Mutating a nanobody against a SnoaL-like protein from Nitrososphaerota

The starting design is a nanobody (VHH) that sits against a largely helical face of a SnoaL-like domain-containing protein from Nitrososphaerota, meeting it with all three CDR loops and a little of the framework.

Target sequence: MNQNIELVKKFYSLFGKQDRAFLELCDDNIEWTVMKNMPNGGTHTGKKAVFDGYFPKLFAKFAEFHVITDEFITADNRVIVFGTYKITSKSKKKFDAPFVHIYTIQDSKIAKFRQYSDTKEIQNAID

Starting nanobody sequence: QVQLVESGGGSVQAGGSLRLSCAASGQSSLVAMYGWFRQAPGKEREGVAALNVLRAKTYYADSVKGRFTVSLDNAKNTVYLQMNSLKPEDTALYYCAAIKRRPKGVLDPSSYDYWGQGTQVTVSA

Backbone model:
């Protein structure tokens, strides 16, 4: 229970610092599902597809893209995180999009991720 | 832990082009930032270009902006430096460097942990 929340909090901390040690918190075959209407949306499998494929392509579309977490709850082997994406477009306009992230923890590793968000706001920030 | 091997150096006339390669191995999946640095005889090592892997963000020294391009081929774990419109002032030993976290100064040599052996670039007038 608390261990799963601490794992996910550690992931956000390392990811935000751009410390690649976050890869050690993930299963090698991690399934990373973002909404279809996200840029390059769908499911990405494996650490390389996610962190060297999906994320660099996503972040390249914006001047800034920050993940701000609000609330963490647990349900069995899952951690549900509520928060806000704080986005700055390339033309320097600011956008906020709410998100829910759902992490599935297996063998003390993040095994699955699923995202729900306001994809219209995110797409509107691409210019 | 992270091994870096540069290649692609050589001699060219001013106005020419070269592409440097840096093959990363070992714990290369843990690299957060790659940098290209150069050192001319009698001068201090200086930052040329850098690339943040997660953010796909590039950085350039003012002296090379518009002429040099850094890129990464993740499938090959290879970082490139495309050098166009070369000048005699670009003559130097070029180094590839890496670090597993965001450095304090993205073009500061002292911020990087892993280094290659260097490859010589010579630009004649």
């Amino acid at each position: 229970m608390n261990q799963n929340i601490e794992l996910v909090k550690k992931f956000y901390s390392l990811f935000g610092k751009q410390d690649r040690a976050f890869l050690e918190l993930c299963d090698d075959n991690i399934e990373w599902t973002v909404m279809k209407n996200m840029p390059n949306g769908g499911t990405h499998t494996g650490k390389k597809a996610v962190f060297d494929g999906y994320f660099p392509k996503l972040f390249a579309k914006f001047a800034e893209f920050h993940v701000i977490t609000d609330e963490f709850i647990t349900a069995d082997n899952r951690v549900i995180v509520f928060g806000t994406y704080k986005i700055t477009s390339k033309s320097k306009k600011k956008f906020d999009a709410p998100f829910v992230h759902i992490y599935t923890i297996q063998d003390s590793k993040i095994a699955k991720f699923r995202q729900y968000s306001d994809t219209k706001e995110i797409q509107n920030a691409i210019d | 832990q992270v091994q870096l091997v540069e290649s692609g150096g050589g001699s060219v006339q001013a106005g020419g082009s070269l592409r440097l390669s840096c093959a990363a191995s070992g714990q290369s999946s843990l690299v957060a930032m790659y940098g290209w640095f150069r050192q001319a005889p009698g001068k201090e090592r200086e930052g040329v270009a850098a690339l943040n892997v997660l953010r796909a963000k590039t950085y350039y020294a003012d002296s090379v902006k518009g002429r040099f391009t850094v890129s990464l081929d993740n499938a090959k774990n290879t970082v490139y430096l495309q050098m166009n419109s070369l000048k005699p002032e670009d003559t130097a030993l070029y180094y590839c460097a890496a670090i597993k976290r965001r450095p304090k100064g993205v073009l500061d040599p002292s911020s990087y942990d892993y280094w290659g052996q260097g490859t010589q670039v010579t630009v004649s007038a």

Residues are numbered sequentially along each chain, not by an antibody convention. All structures here are predicted, and each mutation's effect comes from comparing computed interface scores, not from measurement.

In CDR2, the binder's L54 lies against the target's helical F15, F22, F55 and F59. Beside it, R55 rests on target F59 and hydrogen-bonds to the backbone of target F65, while A56 touches target P56 and N52 hydrogen-bonds to target Q18. CDR3 runs along the target's Q18, D19 and R20, using R102, R101 and K100 respectively. In CDR1, S29, L30 and A32 gather around target R20, with L30 also reaching target L23. Framework N74 hydrogen-bonds to the target's K48 and D52. Each mutant is made from, and compared with, the working design, meaning the best one so far.

1. A56V, in CDR2, makes the nanobody much less likely to bind, by the model. The alanine lies against P56 in a target helix, whereas the valine mutant has no reliably predicted placement on the target. Valine adds two methyl groups close to the backbone, so a reasonable inference is that the space beside the proline is too tight for them. Alanine stays.

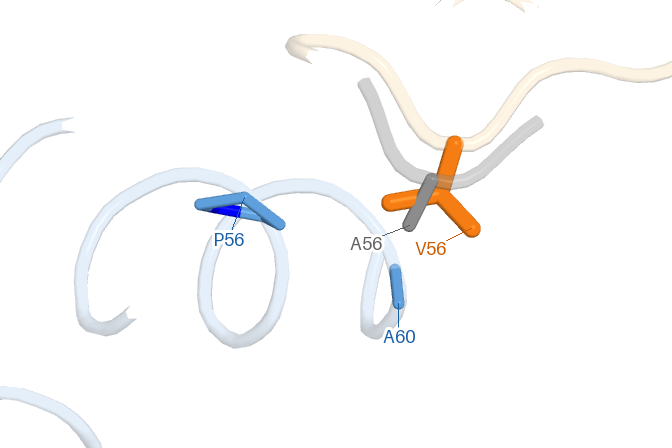
The A56V mutation near target P56 and A60, with the old side chain in gray, the new one in orange and target residues in blue. Only one of the repeated predictions is pictured each time, with dashes for its possible hydrogen bonds; the text follows the consensus of the predictions, so the two can differ.

2. L54M, also in CDR2, is computed to be unfavorable. Methionine touches the target's F15, F22, F55 and F59, just as leucine does, so the contacts alone do not explain the loss. Both side chains are hydrophobic, but the more flexible methionine may fill this aromatic pocket less snugly. The working design keeps leucine.

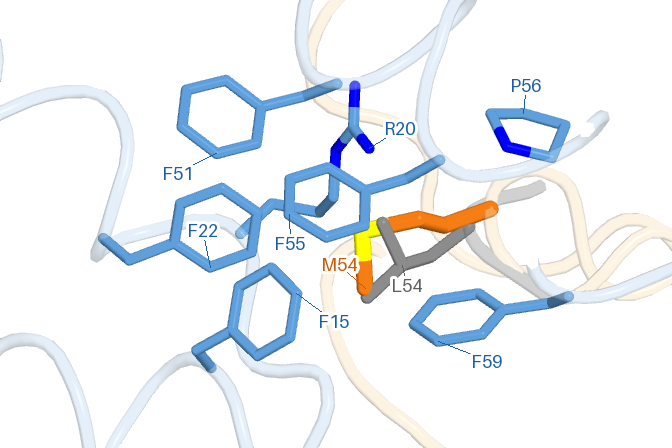
L54M among target residues including F15, F22, F55 and F59.

3. K100R, in CDR3, leaves predicted affinity about the same. With either residue, the contact is a hydrogen bond between the binder's backbone and that of target R20. Such a bond does not directly involve the side chain, which probably explains the tolerance. The mutation is not adopted.

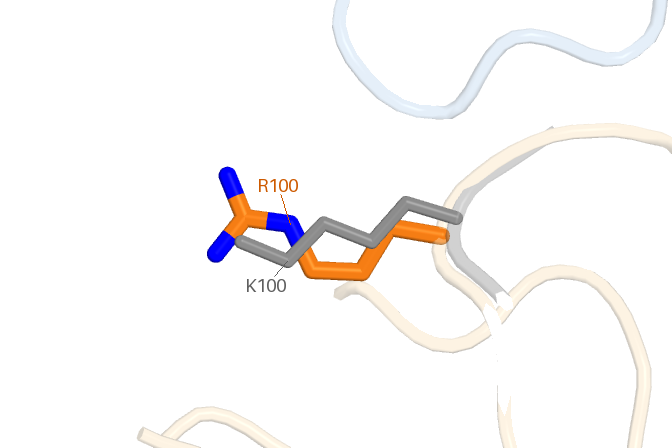
K100R, with no target residue near enough to be shown.

4. L54W is strongly disfavored by the calculation. Leucine's fit among the target phenylalanines gives way to a complex that the model cannot place with confidence. Tryptophan suits aromatic surroundings in principle, but its rigid double ring is probably too large here. Leucine is retained.

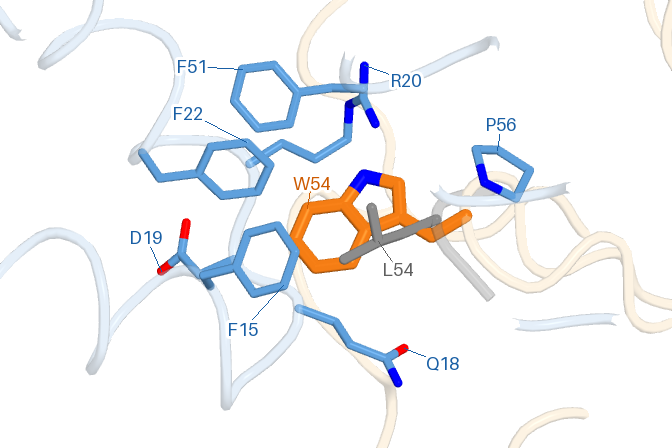
L54W with nearby target residues, including F15, F22, F51 and P56.

5. With R102K, in CDR3, predicted affinity rises. Arginine rests against Q18 in a target loop; lysine keeps that contact and adds a backbone-to-backbone hydrogen bond with the same residue. The charge is unchanged, so the slimmer side chain may simply let the two main chains settle closer together. This mutant becomes the working design.

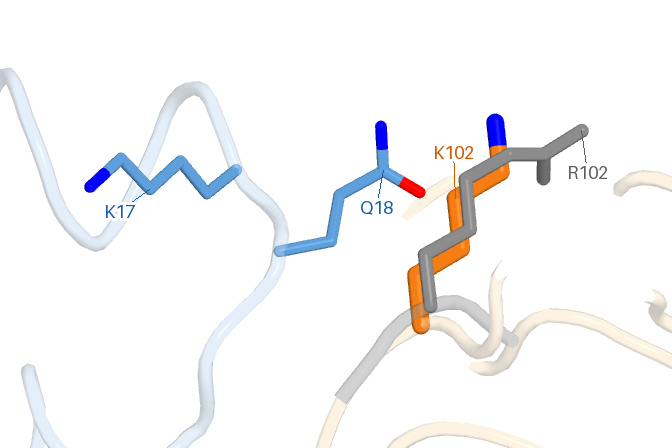
R102K beside target K17 and Q18.

6. K57R, in CDR2, is inferior by the score. The lysine has no persistent contact with the target, while arginine forms a hydrogen bond to the backbone of target A63. The contacts do not account for the decline, and they show that an extra hydrogen bond need not improve a design. Lysine stays.

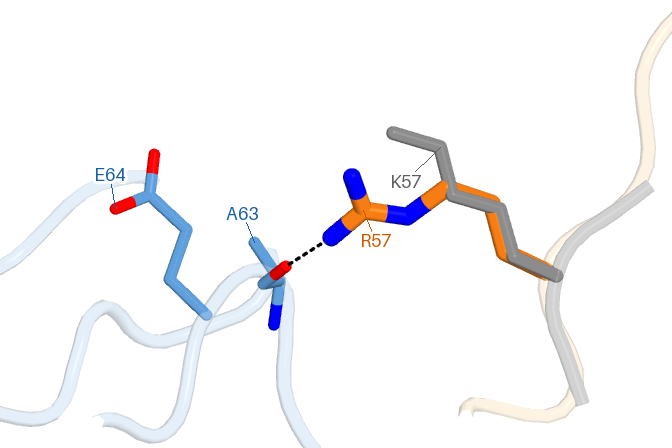
K57R beside target A63 and E64.

7. Predicted affinity falls sharply with L54I. Isoleucine still meets the target's F15, F22 and F55, but loses leucine's contact with F59. The two side chains are isomers, with isoleucine branching nearer the backbone, which suggests that this pocket is sensitive to shape as well as size and hydrophobicity. The mutation is discarded.

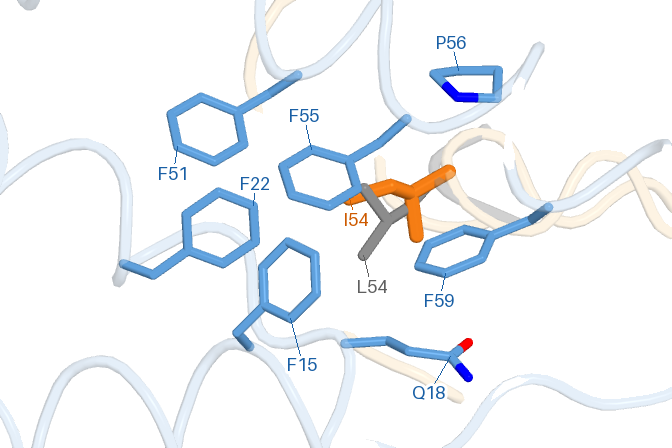
L54I among target residues including F15, F22, F55 and F59.

8. A56I is far inferior by the score. In place of alanine's contact with target P56, the prediction offers no dependable binding arrangement. Isoleucine, like valine, is bulkier than alanine and branched at the beta carbon, reinforcing the inference that there is little room here. The working design is unchanged.

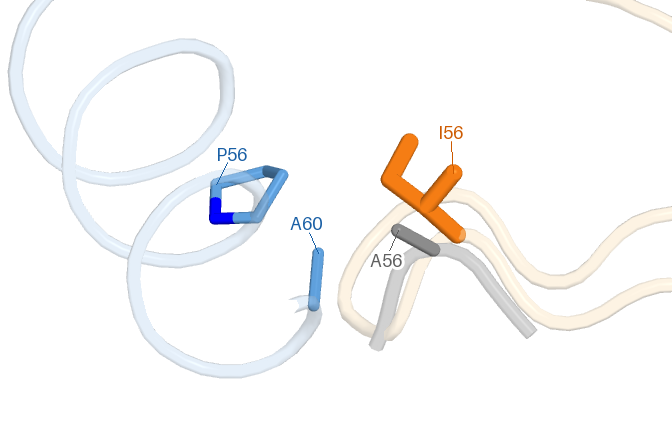
A56I near target P56 and A60.

9. R101K, in CDR3, is favored by the calculation. Lysine lies against D19 in the target loop, as arginine does, and both offer a positive charge near that acidic residue. Lysine's smaller end group may be easier to accommodate, although no change in contacts confirms this. K101 joins K102 in the working design.

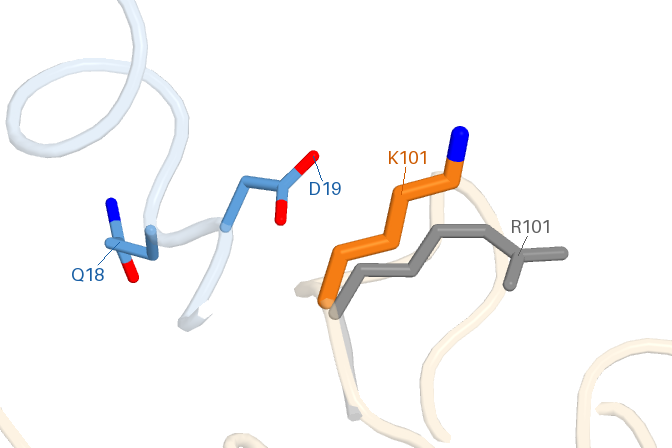
R101K beside target Q18 and D19.

10. S29G, in CDR1, is essentially neutral by the score. Serine and glycine each hydrogen-bond to target R20 through the binder's backbone, so the serine side chain appears to contribute little. With no gain from removing it, S29 remains.

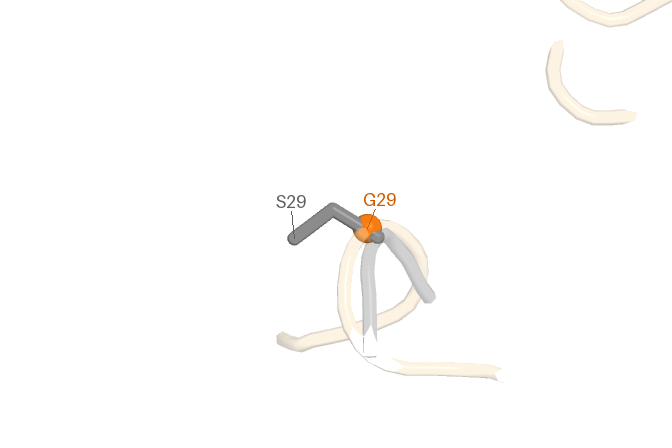
S29G, with no target residue close enough to appear.

11. N52S, in CDR2, makes the nanobody more likely to bind, by the model. Serine preserves asparagine's hydrogen bond to target Q18. Elsewhere, the binder's R55 gains a contact with Q18, while its L30 loses touch with target L23. The shorter polar side chain plausibly lets CDR2 close more tightly around the glutamine, outweighing the lost contact. S52 is carried forward.

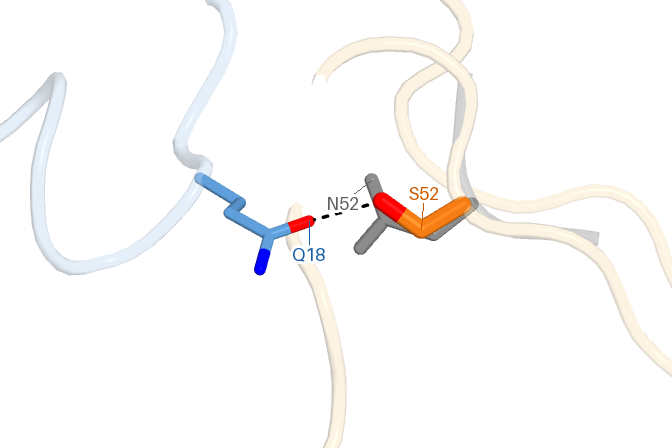
N52S beside target Q18.

12. V31I, in CDR1, makes little difference to predicted affinity. Valine only grazes target R20, and isoleucine does no more. The added carbon seems to find nothing useful to lie against, and the working design keeps valine.

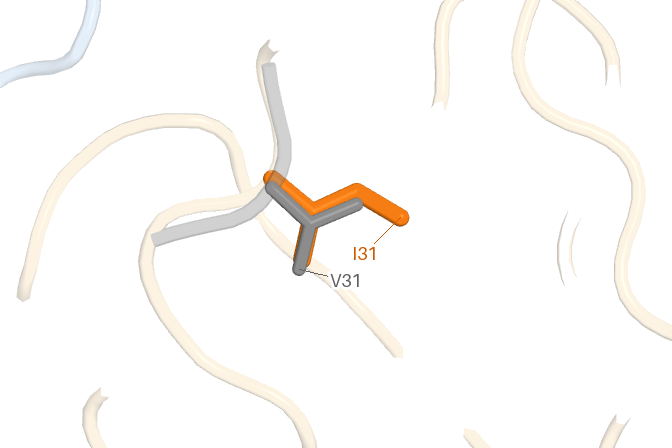
V31I, with no target residue within drawing range.

13. L54M, now in a design carrying S52, K101 and K102, is again disfavored by the calculation. Methionine once more matches leucine's contacts with the target's F15, F22, F55 and F59. The repeated result suggests a poorer fit within the pocket that the intervening mutations do not relieve. Leucine stays.

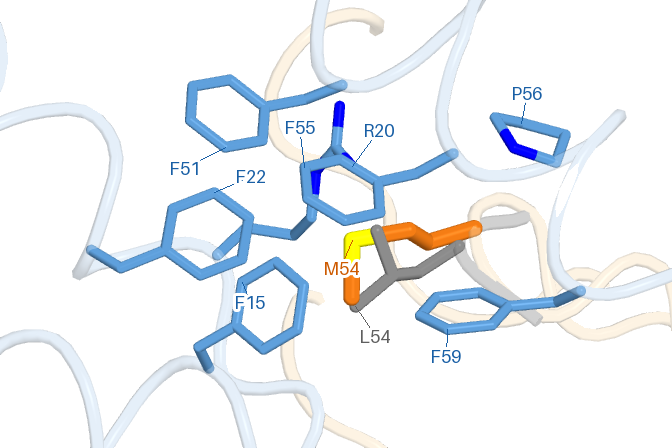
L54M with surrounding target residues, including F15, F22, F55 and F59.

14. L54F is computed to be highly unfavorable. Phenylalanine keeps all of leucine's partners and also reaches target F51, while the binder's L30 regains its contact with target L23. These added contacts do not explain the decline. Taken with the other substitutions here, the result suggests that the pocket is matched to leucine's shape, and that a rigid ring may fit only with strain. The mutation is not kept.

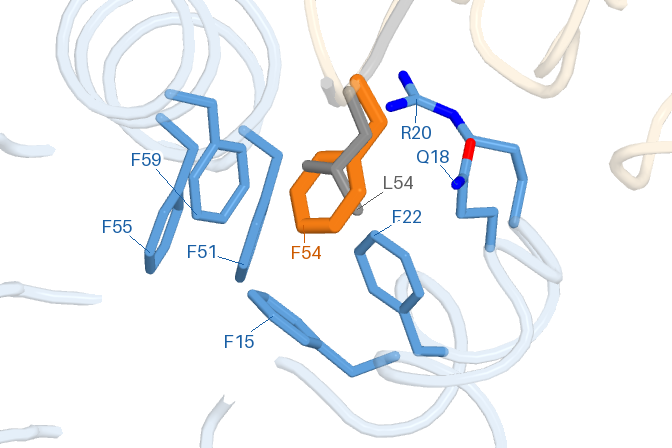
L54F among target residues including F15, F22, F51, F55 and F59.

15. K100E leaves the score roughly where it is. The backbone hydrogen bond with target R20 survives the charge reversal, and the binder's K101 now lies near the like-charged target K17 without an evident net penalty. Since lysine, arginine and glutamate fare similarly, position 100 appears to act mainly through its backbone. K100 is retained.

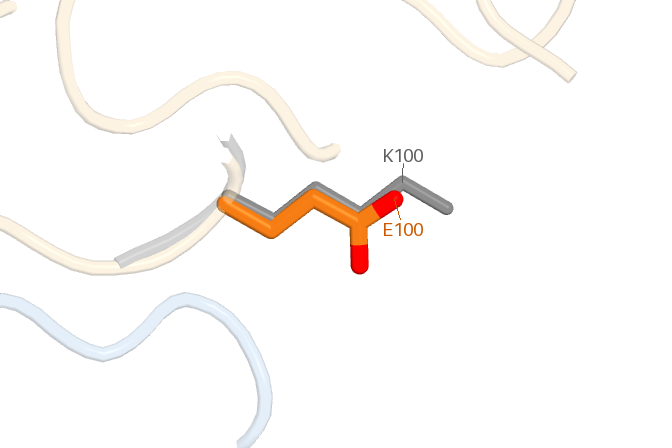
K100E, with no target residue near enough to be drawn.

The best design overall is mutant 11, which combines R102K, R101K and N52S. It is far superior to the starting design by the score, and its interface is predicted with confidence.

Final nanobody sequence: QVQLVESGGGSVQAGGSLRLSCAASGQSSLVAMYGWFRQAPGKEREGVAALSVLRAKTYYADSVKGRFTVSLDNAKNTVYLQMNSLKPEDTALYYCAAIKKKPKGVLDPSSYDYWGQGTQVTVSA

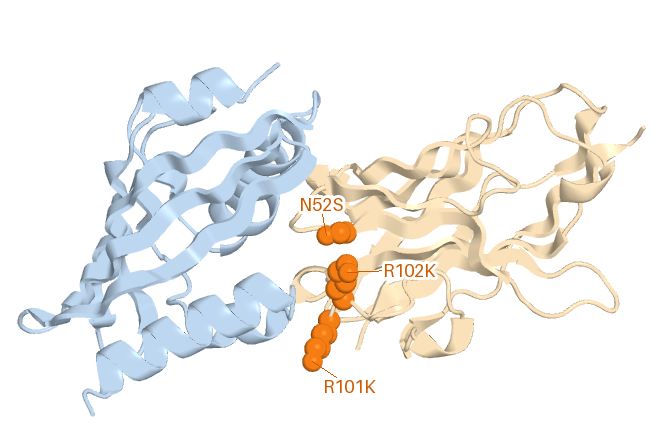
The whole final complex, with the target in pale blue, the nanobody in pale orange and the side chains that differ from the start as orange spheres.

The predictions favor a binder that fits this target's hydrophobic surface precisely. At binder position 54 they favor leucine, set against the target's F15, F22, F55 and F59; methionine is disfavored, and isoleucine, phenylalanine and tryptophan much more so. At position 56, facing target P56, they favor a small alanine over branched valine or isoleucine. Lysine is preferred to arginine at position 57, despite arginine's extra hydrogen bond.

Along the target's Q18 and D19, the predictions favor slimmer polar side chains: serine over asparagine at binder position 52, and lysine over arginine at 101 and 102. Binder positions 29 and 100 hold target R20 through their backbones and tolerate the substitutions tried, as does the marginal position 31. The binder's A32, R55 and N74 also carry contacts throughout, but their side-chain preferences are untested. The main things to avoid, by the model, are added bulk or altered branching at positions 54 and 56, and the assumption that more contacts make a better interface.